Side-chain replacements in a minibinder against a nuclear transport factor 2 family protein

The target is a bacterial nuclear transport factor 2 family protein, or possibly one domain of it: MSDLRATQERHAQDVVTGNVAGLMGDFTPNAMAKVMALAANPIRATSFEIKDLGNNEVEISYIGDTTRVVWSKWVENGGKWQIDDVKEVTAS

The starting binder is: SNHPPPLFVELLKEFVELMAEAVEDGDEKASRFWFKAAEQMIEETKERPAMRRLAKEIYRAFKRYVDGEIDGETVIREMREIVNAQ

Backbone model:
Amino acid sequence: MSDLRATQERHAQDVVTGNVAGLMGDFTPNAMAKVMALAANPIRATSFEIKDLGNNEVEISYIGDTTRVVWSKWVENGGKWQIDDVKEVTAS
Amino acid sequence: SNHPPPLFVELLKEFVELMAEAVEDGDEKASRFWFKAAEQMIEETKERPAMRRLAKEIYRAFKRYVDGEIDGETVIREMREIVNAQ
């Protein structure tokens, strides 16, 4: 069984460690375009926290010198979970 | 900045390899998906000239393949040249 939360945690860890190859399978084509735009301001973080919003949506807070919050909407495709929409939001 | 962010270039290289796989496999459905993603990237980077320029170059090369103007081997080579020149 594909575990959504476990997938999200592995994804966030790959962001923190900069494992780009590990990230590529995590996006649908639609989300890929949006995440590419976010690369203009790379996330520099040492840890993360995941806030479940329901409806397969999360906010992942990437915590480093500053905290950056990324919202994502997840869908299941062929037995694996992928991000189908993504945007940066302002941390409060 | 005149230079695309290094992370954008890394991601674009992986994106190009996914497009190349679709082309090599003759997977028209995947090719249309990646073509649409390339088109959307132009809009998503519209305020970032260095990124938008690369997105446009990749889109234009792939459009020539989709339109039948160049073959799969040619488009793969061109896309790789675009991203590897960074």

All structures and binding outcomes described here are computed predictions, and none comes from an experiment.

What happens in the first trial, Phe35Leu in the binder's second helix? The predicted effect is neutral, and the starting design remains the best design so far. Neither side chain makes a lasting contact with the target, so trading the ring for a smaller hydrophobic group probably leaves the interface undisturbed.

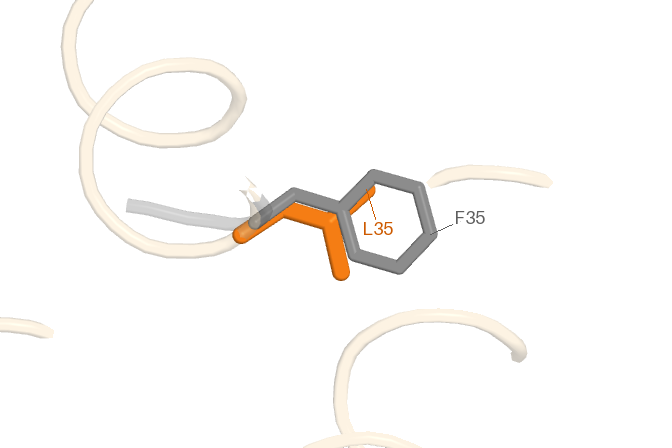
Phe35Leu, with the old side chain gray and the new one orange; target residues, blue in close-ups, are too distant to appear here. These views use one predicted model apiece and draw its polar contacts as dashes; the text goes by what most predictions agree on, which may be fewer bonds.

Does Gln40Met, further along that helix, change the prospects? By the model, binding is about as likely as before, and glutamine stays. It grazes target Asn30 and Ala33, while the less polar methionine grazes only Ala33. Binder Leu11 gains contact with target Met24, and binder Phe33 with target Asn30, without evident benefit.

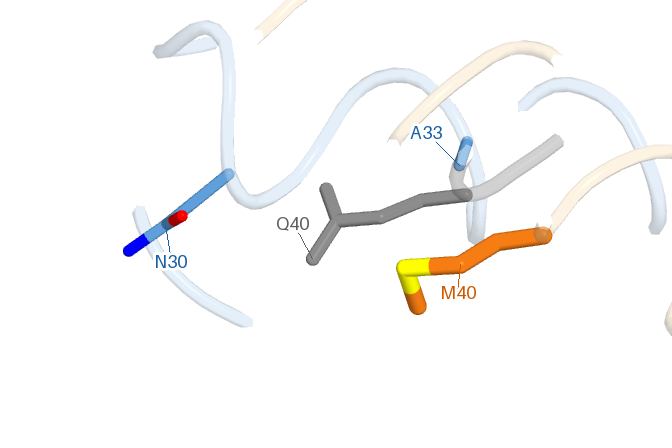
Gln40Met beside target Asn30 and Ala33.

How does the third helix take Met51Phe? The design is less likely to bind, by the model, so the replacement is dropped. Methionine rests against target Ala37 and Ala40, whereas the phenylalanine variant cannot be placed reliably on the target. A rigid ring may fit these alanines less easily than a flexible chain.

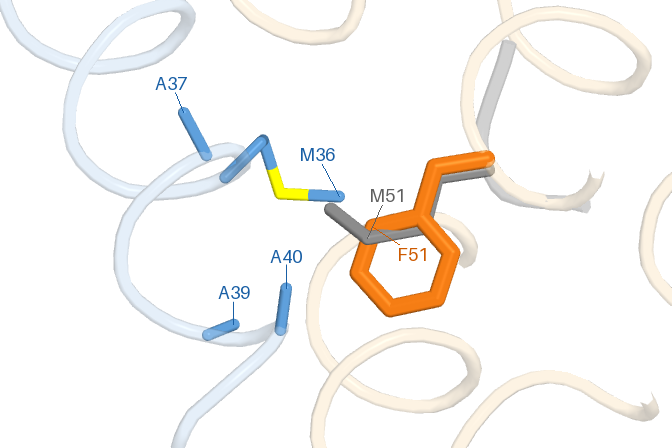
Met51Phe with target Met36, Ala37, Ala39 and Ala40.

What about Leu7Arg, which puts a charge in the first helix? The prediction hardly moves, and leucine stays. It lies against target Ala39 and Pro42, while arginine keeps only Pro42, suggesting that this position has some latitude.

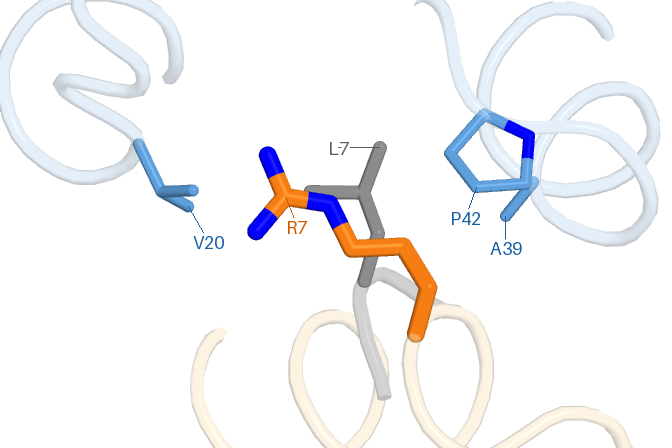
Leu7Arg with target Val20, Ala39 and Pro42.

What follows from Phe33Gly, which removes a side chain from the second helix? The predicted effect is large and positive, making this the best design so far. Phenylalanine presses against target Pro29, which glycine only brushes. The ring may have crowded the proline and kept the helix from settling, since a contact is not necessarily a favorable one.

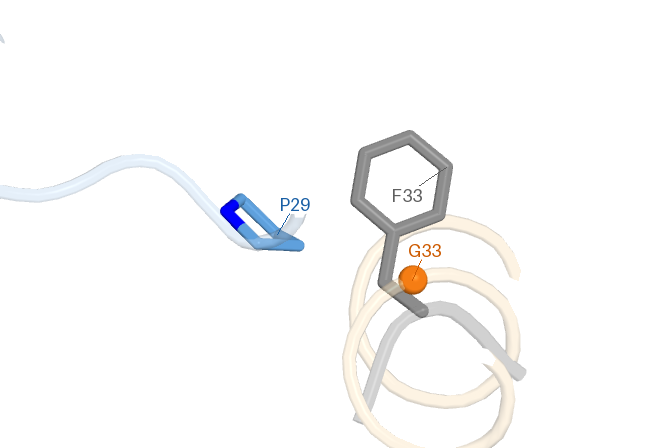
Phe33Gly beside target Pro29.

With Gly33 in place, does Leu11Ile in the first helix matter? It has a negative predicted effect and is not kept. Both isomers touch target Val20, Met24 and Met36, although binder Thr45 loses its contact with target Ala37. Isoleucine branches closer to the backbone, and that shape may suit this hydrophobic patch less well.

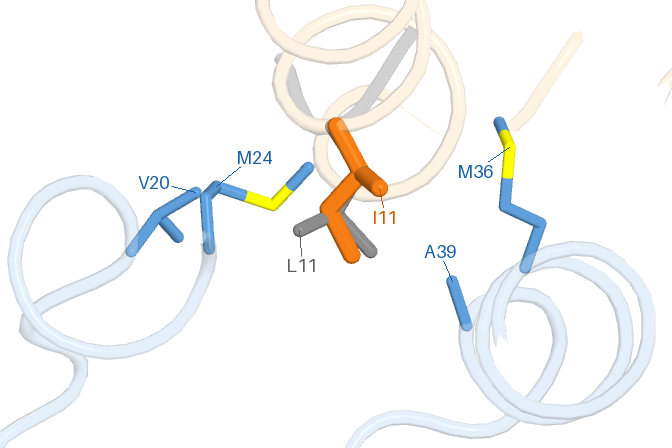
Leu11Ile with target Val20, Met24, Met36 and Ala39.

How does Met41Arg fare in the second helix? By the model, this variant is far less likely to bind, and methionine stays. The original side chain lies against target Met36, but with arginine no dependable arrangement of the complex emerges. A likely reason is the cost of burying a charge against a nonpolar surface.

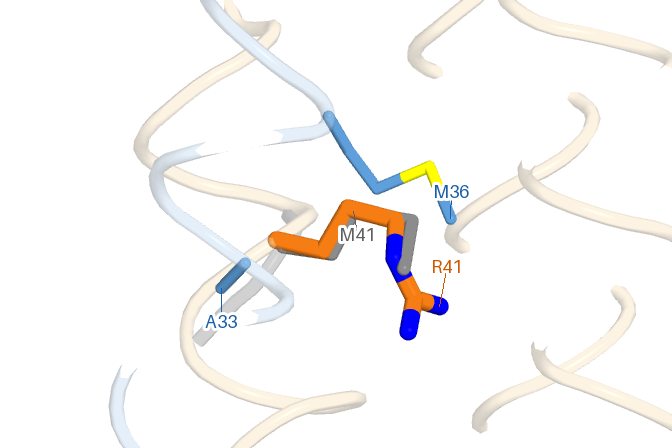
Met41Arg beside target Ala33 and Met36.

And Gln40Asp, one position earlier? The model makes this design more likely to bind, so Asp40 joins Gly33 in the best design so far. Glutamine at this stage sits against target Ala33, which the shorter aspartate hardly reaches. The contacts do not explain the gain, though the neutral result with methionine suggests that shorter length or negative charge matters.

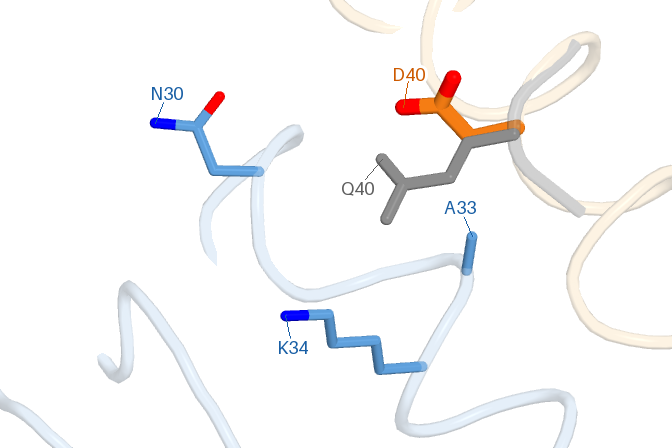
Gln40Asp with target Asn30, Ala33 and Lys34.

What does Met51Pro do in the third helix? Its predicted effect is negative, and it is set aside. Proline keeps methionine's contact with target Ala40 but loses target Ala37. Elsewhere, binder Pro5 and Phe8 gain contacts around target Ala40, while binder Leu7, Glu14 and Ala37 lose target Ala39, Ala21 and Pro29, respectively. Proline restricts the backbone and may shift how the whole binder sits.

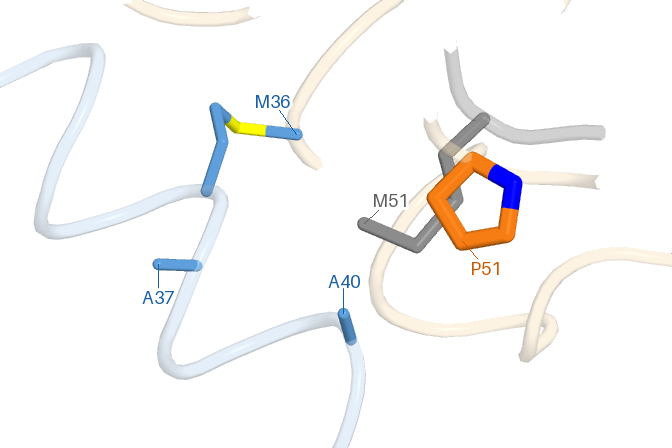
Met51Pro with target Met36, Ala37 and Ala40.

Is anything altered by Thr45Val, which swaps a hydroxyl for a methyl in the second helix? The predicted chance of binding is much the same, so threonine remains. Both residues meet target Ala37, although binder Met51 loses that partner in the variant. The hydroxyl appears dispensable.

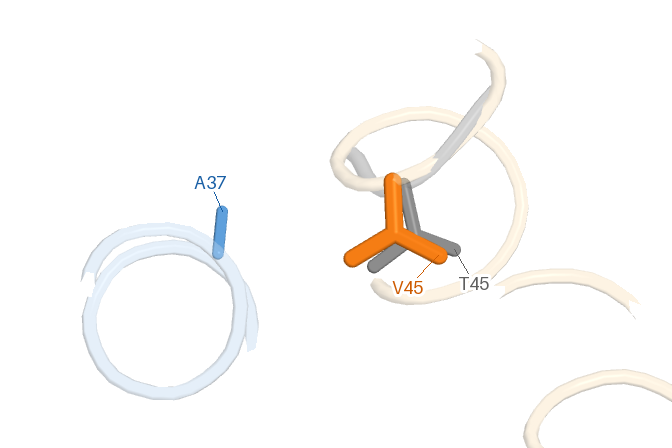
Thr45Val beside target Ala37.

What comes of Glu44Asp next door? Binding becomes less likely, by the model, and glutamate is retained. It lies along target Ala33 and Lys34, whereas aspartate only skims these and target Ala37. Binder Arg48 gains a hydrogen bond to the backbone of target Ala40, but binder Ala37 loses target Pro29. With the charge unchanged, shorter reach may be the cost in this design.

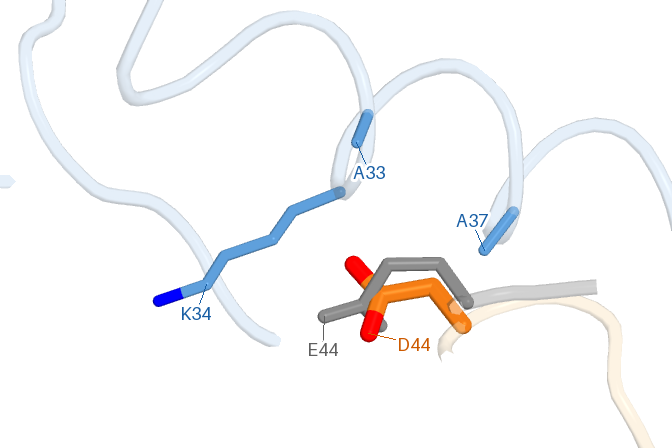
Glu44Asp with target Ala33, Lys34 and Ala37.

How does the interface respond to Ala37Phe in the binder's second helix? The predicted effect is strongly negative, so alanine stays. It sits against target Pro29, while phenylalanine reaches target Met32, Ala33 and Met36 instead. Binder Phe15 gains target Met24 and Met36, but binder Trp34 loses target Pro29 and binder Thr45 loses target Ala37. Despite its new contacts, the ring probably wedges apart closely fitting surfaces.

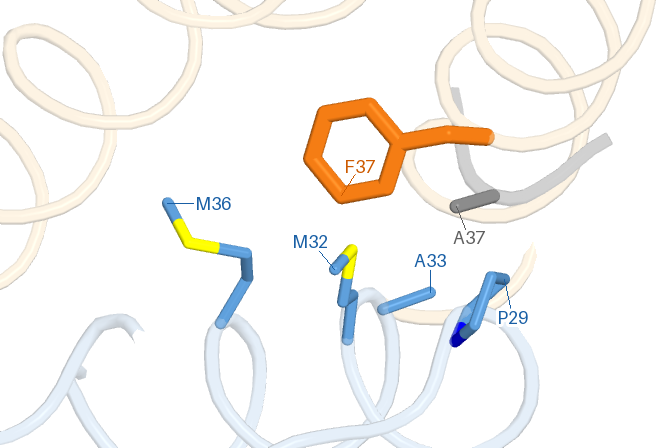
Ala37Phe with target Pro29, Met32, Ala33 and Met36.

Back in the first helix, what does a trial of Leu11Met show? The predicted effect is positive, and Met11 is carried forward with Gly33 and Asp40. Leucine here touches target Val20 and Met36; methionine keeps both and adds target Met24 and Val35. Its longer, unbranched chain plausibly follows this patch better than leucine or isoleucine. Binder Thr45 loses target Ala37 here too, so that loss alone is unlikely to explain the isoleucine result.

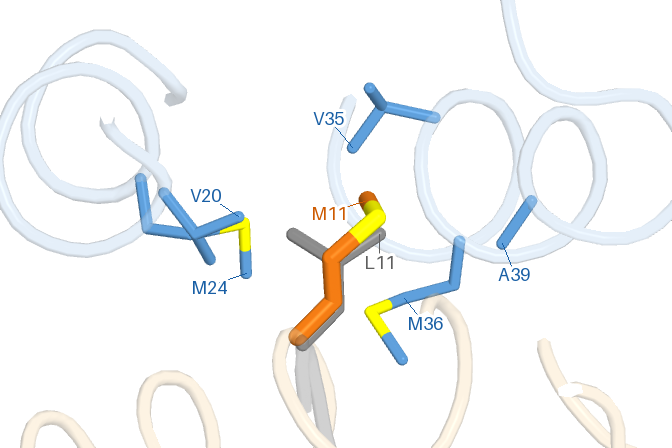
Leu11Met with target Val20, Met24, Val35, Met36 and Ala39.

One helical turn along, what is the effect of Phe15Glu? The variant is about equally likely to bind, by the model, and is not adopted. Glutamate touches target Met32 as phenylalanine does, while binder Trp34 loses target Thr28 and binder Met41 loses target Ala33. The contact with Met32 apparently does not require a ring.

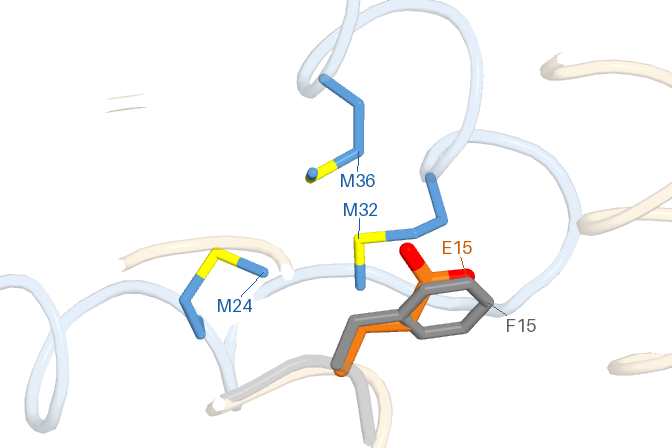
Phe15Glu with target Met24, Met32 and Met36.

Does Leu18Val, also in the first helix, shift the balance? The predicted effect is neutral, leaving leucine in place. It only brushes target Met24 and Met32, and valine has no persistent contact, so there is probably little to lose. Binder Met11 gains target Ala39 and binder Phe15 gains target Met36, to no clear advantage.

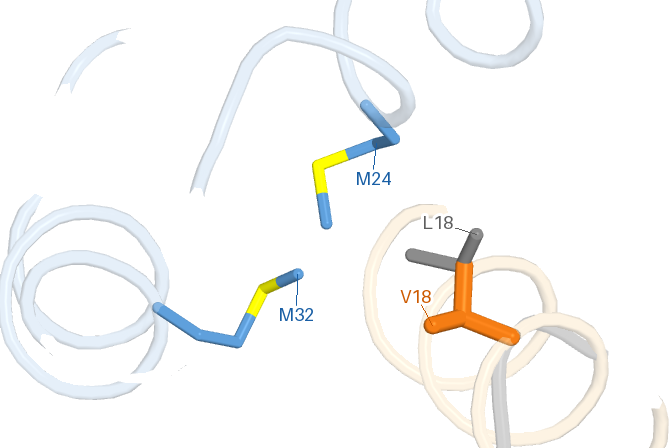
Leu18Val beside target Met24 and Met32.

What if Glu44Asp is tried with Met11 present? This time the modelled likelihood of binding is essentially unchanged, and glutamate stays. Aspartate again skims target Ala33, Lys34 and Ala37, but the glutamate it replaces now rests only on Ala33. Shortening may cost less once the close contact with Lys34 is already gone.

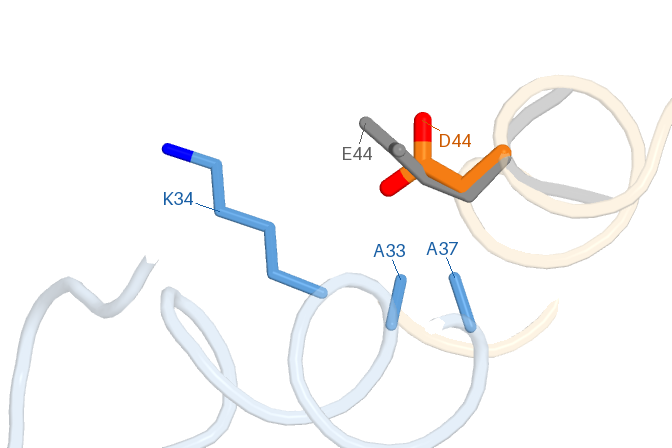
Glu44Asp near target Ala33, Lys34 and Ala37.

What happens when Gly33Met returns a side chain to that spot in the second helix? The design is neither more nor less likely to bind, by the model, so glycine is kept. Methionine leans on target Pro29, which glycine scarcely meets, and binder Trp34 loses target Thr28. The earlier difficulty therefore seems to lie with phenylalanine's rigid bulk, since a flexible chain is tolerated.

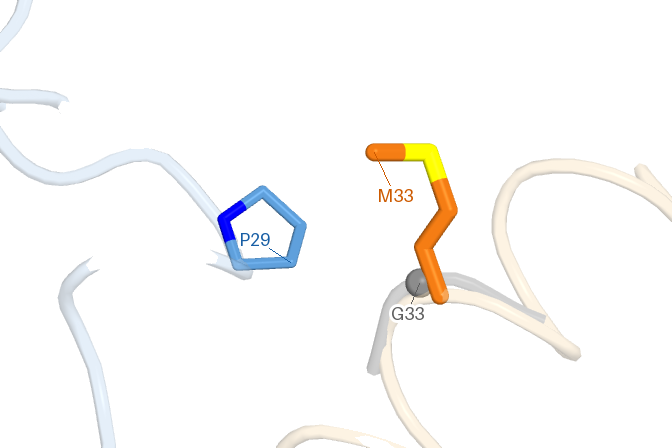
Gly33Met beside target Pro29.

How does Leu12Ala in the first helix compare? It makes no appreciable difference to predicted binding, and leucine remains. Alanine only grazes target Met36, where leucine fits closely. Binder Phe15 gains contact with that methionine and may compensate.

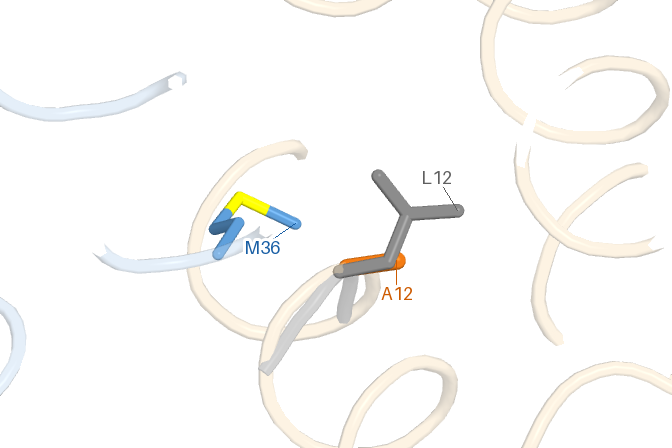
Leu12Ala beside target Met36.

The best design overall carries Leu11Met + Phe33Gly + Gln40Asp. By the model, it is far more likely to bind than the starting design, and its interface is predicted with confidence. Its sequence is: SNHPPPLFVEMLKEFVELMAEAVEDGDEKASRGWFKAAEDMIEETKERPAMRRLAKEIYRAFKRYVDGEIDGETVIREMREIVNAQ

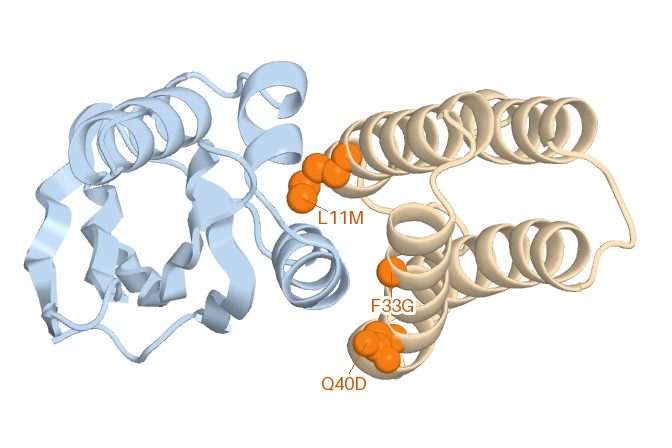
The whole final complex, with the target pale blue, the binder pale orange and Leu11Met + Phe33Gly + Gln40Asp as orange spheres.

The predictions favor a binder that covers the target's largely nonpolar helical surface with flexible hydrophobic side chains. Binder Met11 spans target Val20, Met24, Val35 and Met36, binder Met41 covers target Ala33 and Met36, and binder Met51 meets target Ala37 and Ala40. Near target Pro29, they favor a small alanine at binder position 37 and glycine or flexible methionine at 33. Near target Ala33, they prefer aspartate at binder position 40, with glutamate the safer choice at 44.

Binder Phe8, Glu10, Glu14, Trp34 and Arg48 also line the interface, but no trial tests their preferences. Binder positions 7, 12, 15, 18, 35 and 45 each tolerate the one replacement tried. In the binder, the predictions argue against phenylalanine at 33, 37 or 51, isoleucine at 11, arginine at 41 and proline at 51.